A histidine on a short helix, with two threonines just before it and an arginine and a lysine on the flanking loops, marked the site on this target, a helix-turn-helix domain-containing protein from Actinomycetes.

Target sequence: MQVRDPAVLRRWRKQRRYTQRELGMLVKRSHTTIHALETGKLRTLSEDLAISLASRLEVPWEDLFVERGAFGVSELSTAVQIA

The starting binder was a 94-residue miniprotein: SNSPALEAAILAVVRPILQEKIQKAFDKVMKEFDGSPETLDDAKDKLVDKAADIRVDVIRTLGLEGLAEPIDKIVGKIVDKLEAKLEEKARRNQ

A model of the two together, with the target as the first chain:
């Protein structure tokens, strides 16, 4: 999956009053991975992580993420890092 | 290859590289950090931002996308220890 807009992801975390560390612990990732996703340094993540993030932020996953191979974005290299 | 022995050997080489690079980033953050509680969160954010860059760069440069999760754990532990040093400095200034 890919992050639609890193800034929107950051805004929802802040809206829920989670620190990057707290959200990271809830989804079993380091806070540096949460930061990388929220700043656009890393755009690609596993489906499990995307669903877990959406669940914890109480936002439909479709508002935060796009499926890889979805409309218009399927041509990215499979060597891209996945969070 | 998904050999556990090969993965462990690769991580043993990568760990000191990550430690050195993140330590250098931390040294710059600590030097600029005035030790006040008011700027502690800013100092932590700068460290996390630099560590995230280092993670992405090291994985891409060395072609280690298959080890992203164990590398995430390594980076997280390094940053945890260094954030604790920033917190200790701020605590001394209270």
């Amino acid at each position: 999956m890919q992050v639609r807009d890193p800034a929107v992801l950051r805004r929802w975390r802040k809206q829920r009053r989670y620190t990057q560390r707290e959200l990271g612990m809830l989804v079993k990732r380091s806070h540096t991975t949460i930061h990388a996703l929220e700043t656009g340094k890393l755009r690609t993540l596993s489906e499990d992580l995307a669903i877990s993030l959406a669940s914890r932020l109480e936002v439909p996953w479709e508002d935060l993420f796009v499926e890889r191979g979805a409309f218009g974005v399927s041509e990215l290299s499979t060597a891209v890092q996945i969070a | 290859s998904n050999s556990p022995a090969l993965e462990a050997a690769i991580l043993a080489v990568v760990r000191p590289i990550l430690q050195e690079k993140i330590q250098k980033a931390f040294d710059k953050v600590m030097k600029e950090f005035d030790g006040s509680p008011e700027t502690l969160d800013d100092a932590k954010d700068k460290l996390v931002d630099k560590a995230a860059d280092i993670r992405v760069d090291v994985i891409r440069t060395l072609g280690l996308e298959g080890l992203a999760e164990p590398i995430d754990k390594i980076v997280g532990k390094i940053v945890d220890k260094l954030e604790a040093k920033l917190e200790e400095k701020a605590r001394r200034n209270q």

Its second helix lay against the target's Thr32, His35, Ala36, Lys41 and Gln81, while its third met the target's Arg21 and the stretch from Ser30 to Thr33. All structures and effects described here were computed, and none was confirmed by experiment. Each variant was built on the running best, and its swaps were carried forward only if it improved on that design.

## Variant 1: positions 49 and 55

Two swaps came together on the second helix, aspartate 49 to serine and arginine 55 to methionine. The aspartate had hydrogen-bonded to the target's His35 and formed a salt bridge with Lys41, and the arginine had hydrogen-bonded to the target's Gln81.

The pair was predicted to be beneficial and became the running best. The binder's Ser49 only grazed its old partners, and several nearby contacts lapsed, but Met55 settled against the target's Thr32. A flexible nonpolar chain may have suited the threonine's methyl group, although neither swap was tested alone.

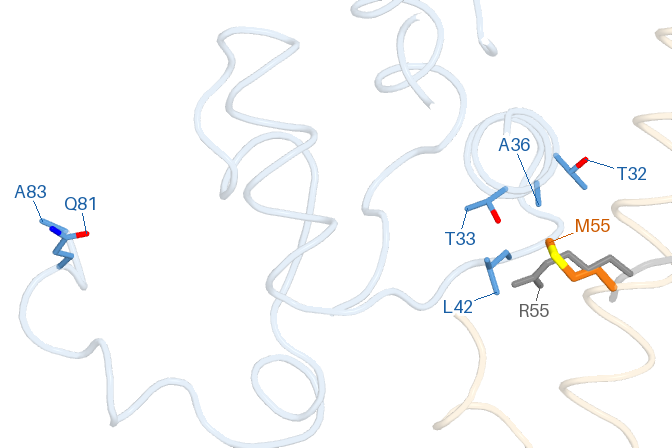
Arginine 55 to methionine, with the old side chain in gray, the new one in orange and target residues, including Thr32 and Gln81, in blue. Only one of the repeated predictions is pictured each time, with dashes for its possible hydrogen bonds; the text counts only contacts that most of the models share.

## Variant 2: positions 69 and 83

On the third helix, glutamate 69 was changed to phenylalanine and glutamate 83 to tyrosine. In the running best, the first formed a salt bridge with the target's Arg29, while the second paired with its Arg21 and hydrogen-bonded to His31.

Predicted binding was far weaker, and the binder could not be placed reliably. Aromatic rings lack the charge that complements an arginine, so the loss of either salt bridge could have been responsible.

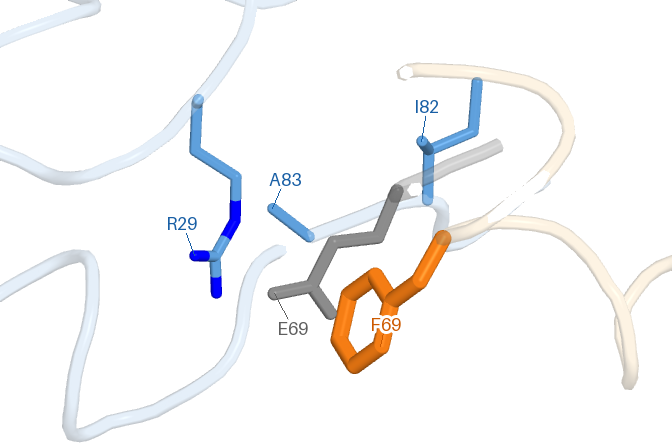
Glutamate 69 to phenylalanine, with the target's Arg29, Ile82 and Ala83.

## Variant 3: positions 52 and 56

This variant took alanine 52 to isoleucine and valine 56 to alanine, both on the second helix. The alanine had rested on the target's Ala36, and the valine had brushed its Lys41 and Leu42.

The combination was predicted to be strongly deleterious and left the binding mode uncertain. A branched side chain may have crowded the close alanine-to-alanine contact, though the trimmed valine could also have contributed.

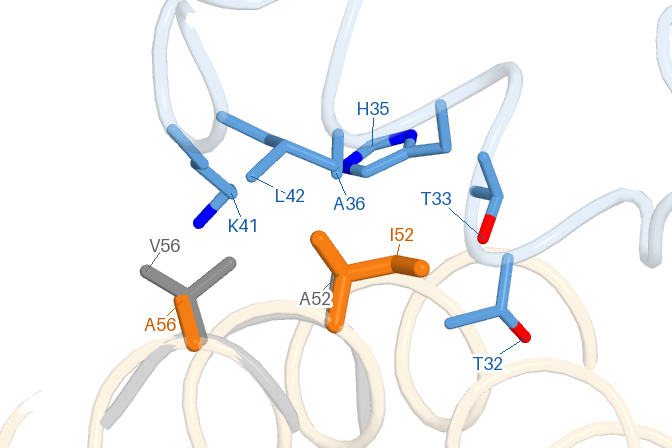
Alanine 52 to isoleucine and valine 56 to alanine, overlaid on the earlier design's pose, near the target's Ala36, Lys41 and Leu42.

## Variant 4: position 53

Aspartate 53, which lay against the target's Lys41 and formed a salt bridge with it, was changed to glycine.

The variant was predicted to bind more weakly. The glycine hardly reached the lysine, and new packing between the binder's Ser49 and the target's His35 did not compensate. The missing charge pair was the likely cause, perhaps compounded by glycine's tendency to loosen a helix.

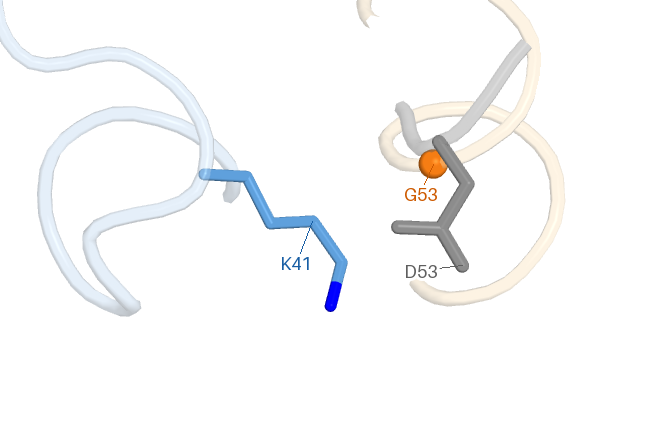
Aspartate 53 to glycine, beside the target's Lys41.

## Variant 5: position 82

The next swap was leucine 82 to histidine, at a third-helix position with no lasting target contact.

It was predicted to be deleterious. The histidine made no lasting contact either, so the interface offered no explanation. A polar ring may have disturbed the binder's own packing.

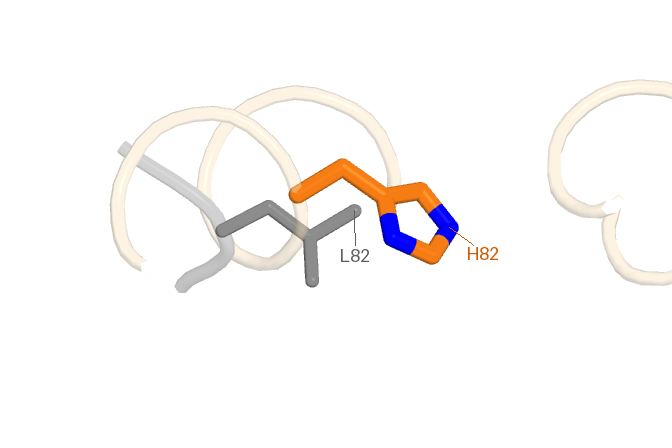
Leucine 82 to histidine, with no target residue near enough to be drawn.

## Variant 6: positions 48 and 69

Valine 48 to glutamine was combined with glutamate 69 to alanine. The valine had packed against the target's His35, and the glutamate had paired with its Arg29.

The binder was predicted to bind much more weakly and had no dependable placement. A compact nonpolar contact and a charge pair had been altered at once, and their effects could not be separated.

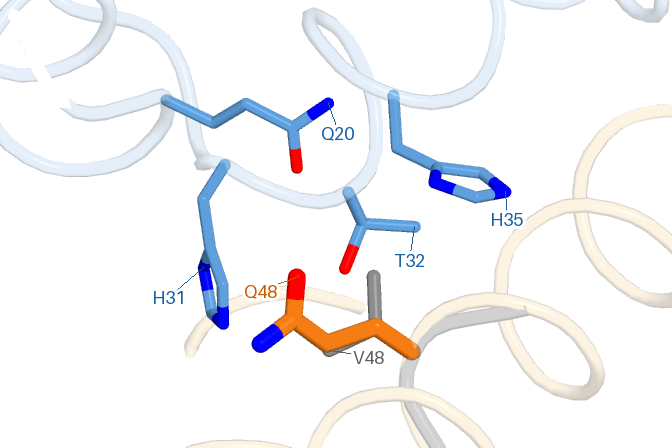
Valine 48 to glutamine, overlaid on the earlier design's pose, with the target's His31, Thr32 and His35.

## Variant 7: position 48

A lone swap, valine 48 to isoleucine, added one carbon to the side chain resting on the target's His35.

The prediction was for weaker binding. The isoleucine touched both His31 and His35 of the target, and the binder's Val56 gained a contact with the target's Ile82, but the salt bridge from the binder's Glu69 to the target's Arg29 disappeared. The extra bulk may have shifted the binder enough to break that pair.

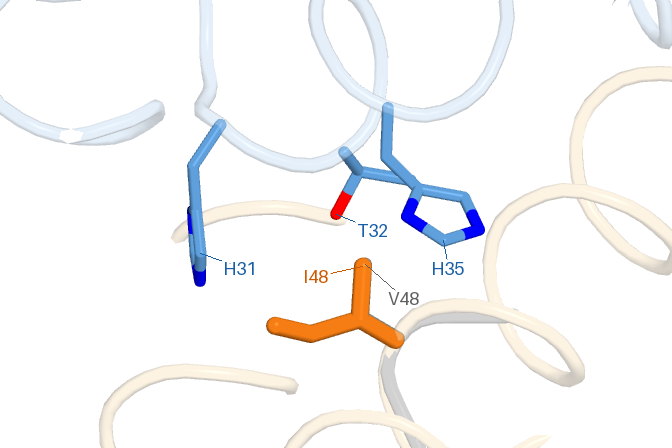
Valine 48 to isoleucine, with the old binder overlaid on the new pose, beside the target's His31, Thr32 and His35.

## Variant 8: positions 51 and 69

Here the swaps were alanine 51 to proline and glutamate 69 to leucine. The alanine, on the second helix, had only skimmed the target's Thr32, whereas the glutamate had its salt bridge to the target's Arg29.

Together they were predicted to be highly deleterious, and no trustworthy complex emerged. Proline breaks a helix's backbone hydrogen bonding and leucine cannot balance a positive charge, so either was a plausible cause.

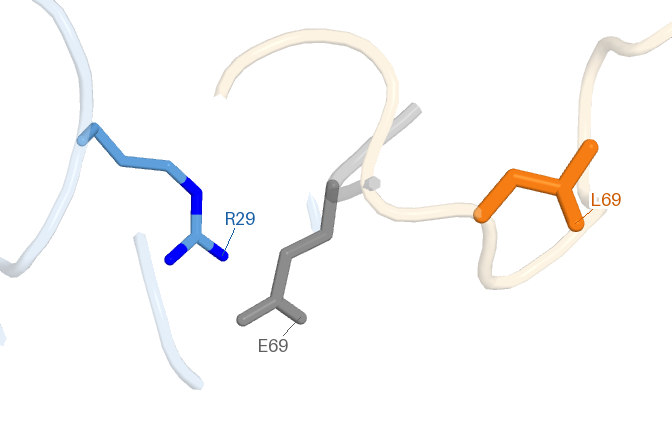
Glutamate 69 to leucine, overlaid on the earlier design's pose, next to the target's Arg29.

## Variant 9: position 60

Arginine 60, on the second helix and in only glancing contact with the target's Lys41, was changed to lysine.

The swap was predicted to be neutral and was not kept. The new lysine had no persistent partner on the target. Exchanging one positive side chain for another at the fringe of the interface apparently mattered little.

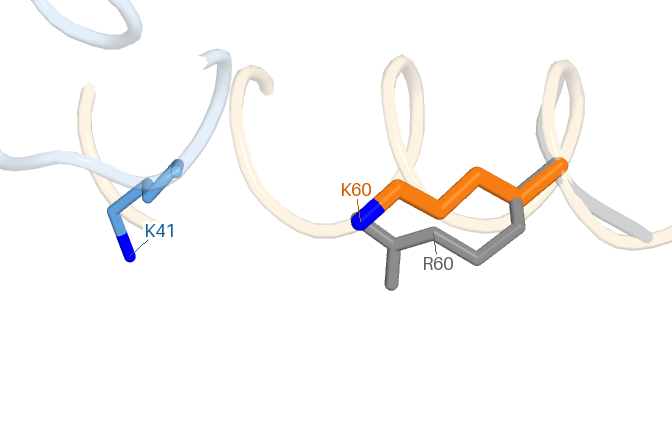
Arginine 60 to lysine, with the old binder overlaid on the new pose, near the target's Lys41.

## Variant 10: positions 53 and 72

Aspartate 53 to glutamate was paired with aspartate 72 to serine. The first aspartate had bridged to the target's Lys41. The second, on the third helix, had hydrogen-bonded to the backbone and side chain of the target's Ser30 and to Thr33.

Much weaker binding was predicted, with the binder's position unresolved. Serine could hardly have replaced a carboxylate that accepted several hydrogen bonds, but the longer acid at position 53 may also have fitted poorly.

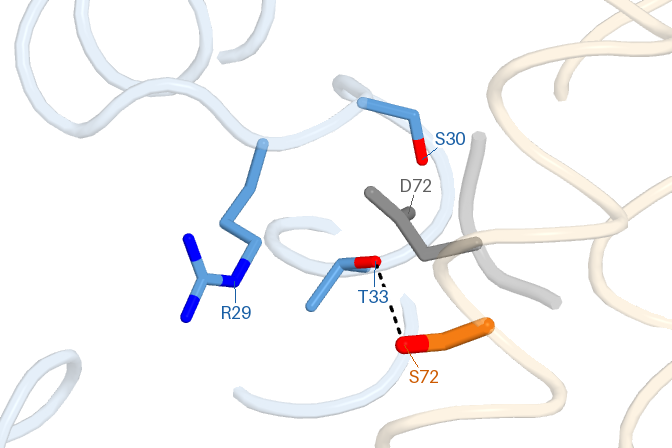
Aspartate 72 to serine, with the target's Arg29, Ser30 and Thr33.

## Variant 11: position 83

Glutamate 83, the partner of the target's Arg21 and His31, was changed to leucine on its own.

This was predicted to be severely deleterious, leaving no credible docked arrangement. Leucine offered neither a charge for the arginine nor a hydrogen-bond acceptor for the histidine, which suggested that these polar contacts anchored this end of the third helix.

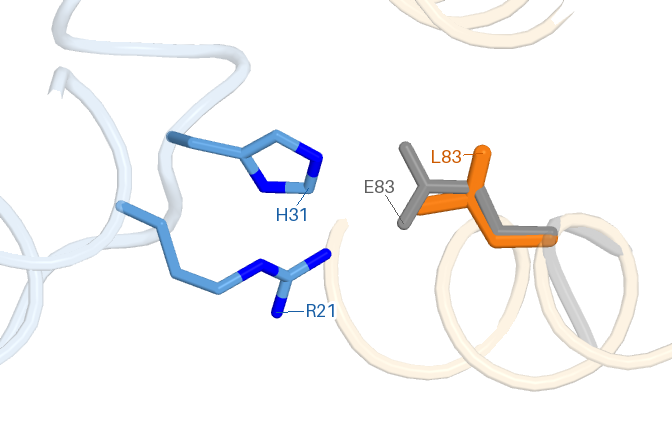
Glutamate 83 to leucine, overlaid on the earlier design's pose, with the target's Arg21 and His31.

## Variant 12: position 80

One helical turn away, aspartate 80 also formed a salt bridge with the target's Arg21. It was changed to glutamine.

The variant was predicted to bind far more weakly. The glutamine kept no stable hold on the target, although the binder's Arg60 gained a hydrogen bond to the backbone of the target's Lys41. The longer, neutral side chain seemed poorly placed to engage Arg21.

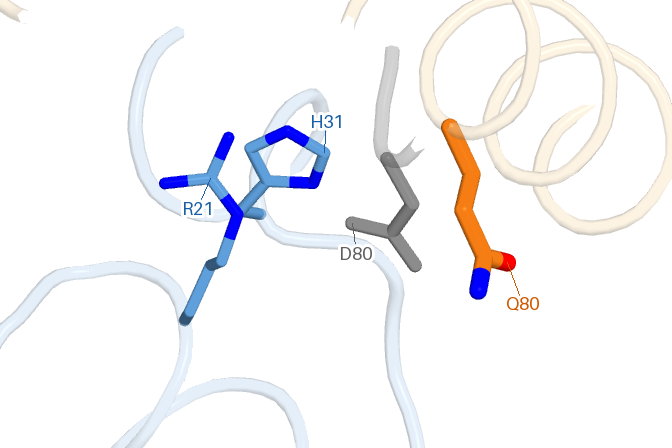
Aspartate 80 to glutamine, with the target's Arg21 and His31.

## Variant 13: positions 77 and 80

Lysine 77 to arginine accompanied aspartate 80 to asparagine. The lysine, also on the third helix, had no regular target contact, and the aspartate had paired with the target's Arg21.

This variant was predicted to bind more tightly and became the running best. The binder's Arg77 stayed clear of the target, while Asn80 hydrogen-bonded to the target's Arg21. Asparagine matches aspartate in length and glutamine does not, so reach may have mattered more than charge here. The gain could not be assigned to either swap alone.

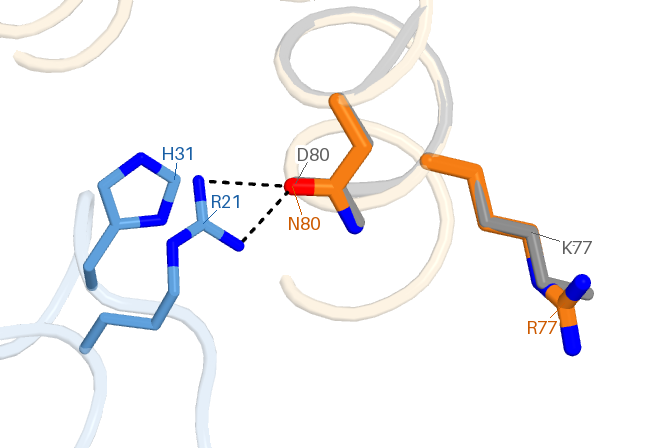
Aspartate 80 to asparagine and lysine 77 to arginine, with the old binder overlaid on the new pose, near the target's Arg21 and His31.

## Variant 14: position 68

Alanine 68, early in the third helix and without a consistent target contact, was changed to glutamine.

The swap was predicted to be strongly beneficial and was carried into the running best. The glutamine lay against the target's Leu42 and hydrogen-bonded to the backbone of Thr44. Elsewhere, the binder's Ser49 gained a backbone hydrogen bond with the target's Lys41, and the binder's Val79 left the target's His31. Glutamine probably suited this loop because its methylene groups could cover the leucine while its amide reached the main chain.

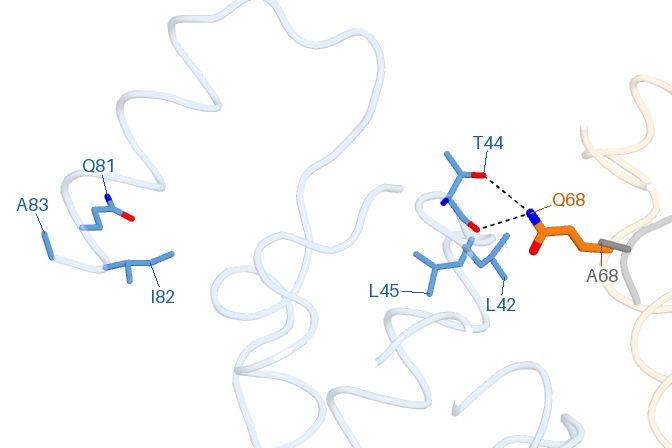
Alanine 68 to glutamine, with the target's Leu42, Thr44 and Leu45.

## Variant 15: positions 56 and 83

Valine 56 to glutamine was tried with glutamate 83 to tyrosine. The valine by now packed against the target's Lys41 and Leu42, and the glutamate still held its Arg21 and His31.

Predicted binding fell sharply, and the docking became unreliable. Losing the glutamate may have been enough, as it had been with leucine, so the effect of a polar residue at position 56 remained unknown.

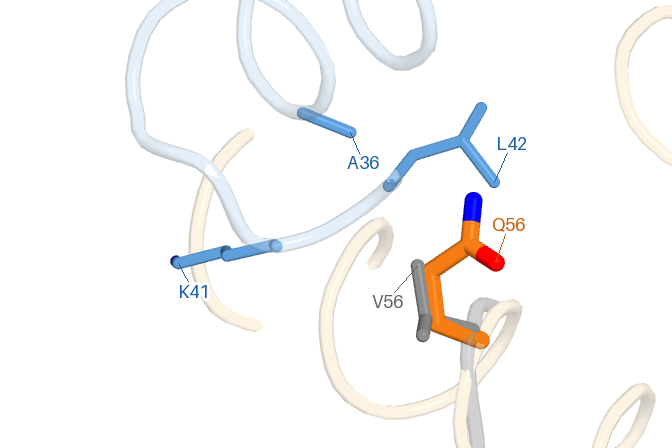
Valine 56 to glutamine, overlaid on the earlier design's pose, with the target's Ala36, Lys41 and Leu42.

## Variant 16: positions 68 and 69

Two neighbors changed, glutamine 68 to arginine and glutamate 69 to tryptophan. The glutamine had engaged the target's Leu42 and Thr44, and the glutamate its Arg29.

The pair was predicted to be very deleterious, with no convincing bound position. Removing an acid and adding a base near the target's Arg29 may have turned attraction into repulsion, and the bulky tryptophan could have added crowding.

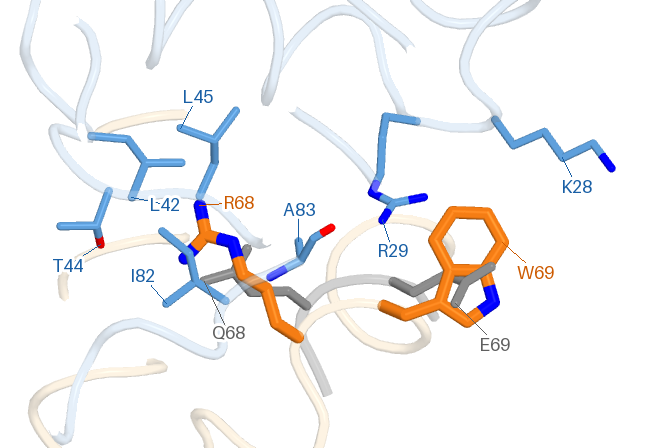
Glutamine 68 to arginine and glutamate 69 to tryptophan, with the target's Lys28, Arg29, Leu42 and Thr44.

## Variant 17: position 20

Glutamate 20 to lysine reversed a charge on the binder's first helix, where the old residue had no sustained target contact.

The predicted effect was neutral, and the running best stood. The lysine likewise stayed out of the interface, presumably too distant for its charge to count.

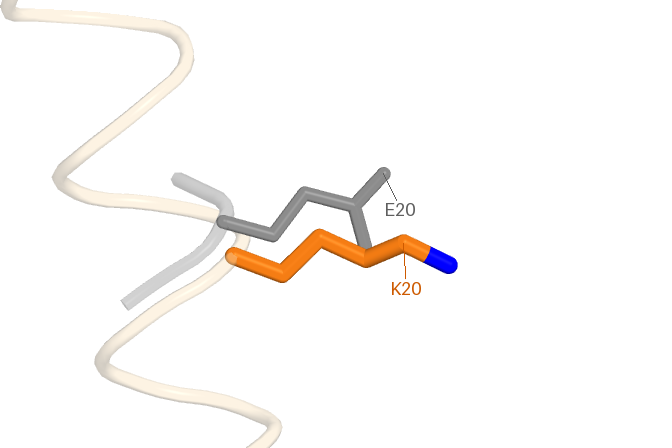
Glutamate 20 to lysine, with no target residue close enough to appear.

## What the target favored

The best design overall was variant 14, with the sequence: SNSPALEAAILAVVRPILQEKIQKAFDKVMKEFDGSPETLDDAKDKLVSKAADIMVDVIRTLGLEGLQEPIDKIVGRIVNKLEAKLEEKARRNQ

It carried aspartate 49 to serine, arginine 55 to methionine, alanine 68 to glutamine, lysine 77 to arginine and aspartate 80 to asparagine. Its interface was modelled with confidence, and it was predicted to bind far more tightly than the starting design.

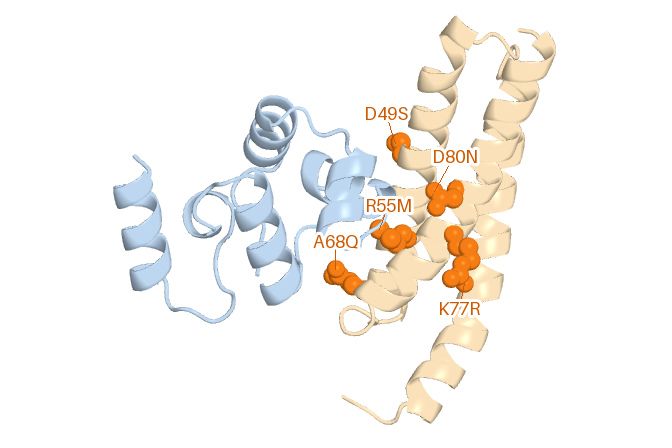
The final complex, with the target in pale blue, the binder in pale orange and the side chains that differ from the start as orange spheres.

The predictions favored binder acids facing the target's positive charges: Glu83 at Arg21 and His31, Asp53 at Lys41, and Glu69 at Arg29. The first two were supported by single swaps. Glu69 was only ever replaced alongside another residue, as was Asp72, which hydrogen-bonded to the target's Ser30 and Thr33. Neutral polar side chains served where their reach fitted, with the binder's Gln68 at the target's Leu42 and Thr44, Asn80 at Arg21, and Ser49 at Lys41.

Between these polar contacts, the favored design kept modest nonpolar side chains: the binder's Val48 on the target's His35, Ala52 on Ala36, Met55 and Val75 on Thr32, and Val56 on Lys41 and Leu42. The predictions argued against extra bulk at binder position 48, glycine at 53, glutamine at 80 and histidine at 82, and against giving up the acids at 69 and 83 for nonpolar or aromatic residues.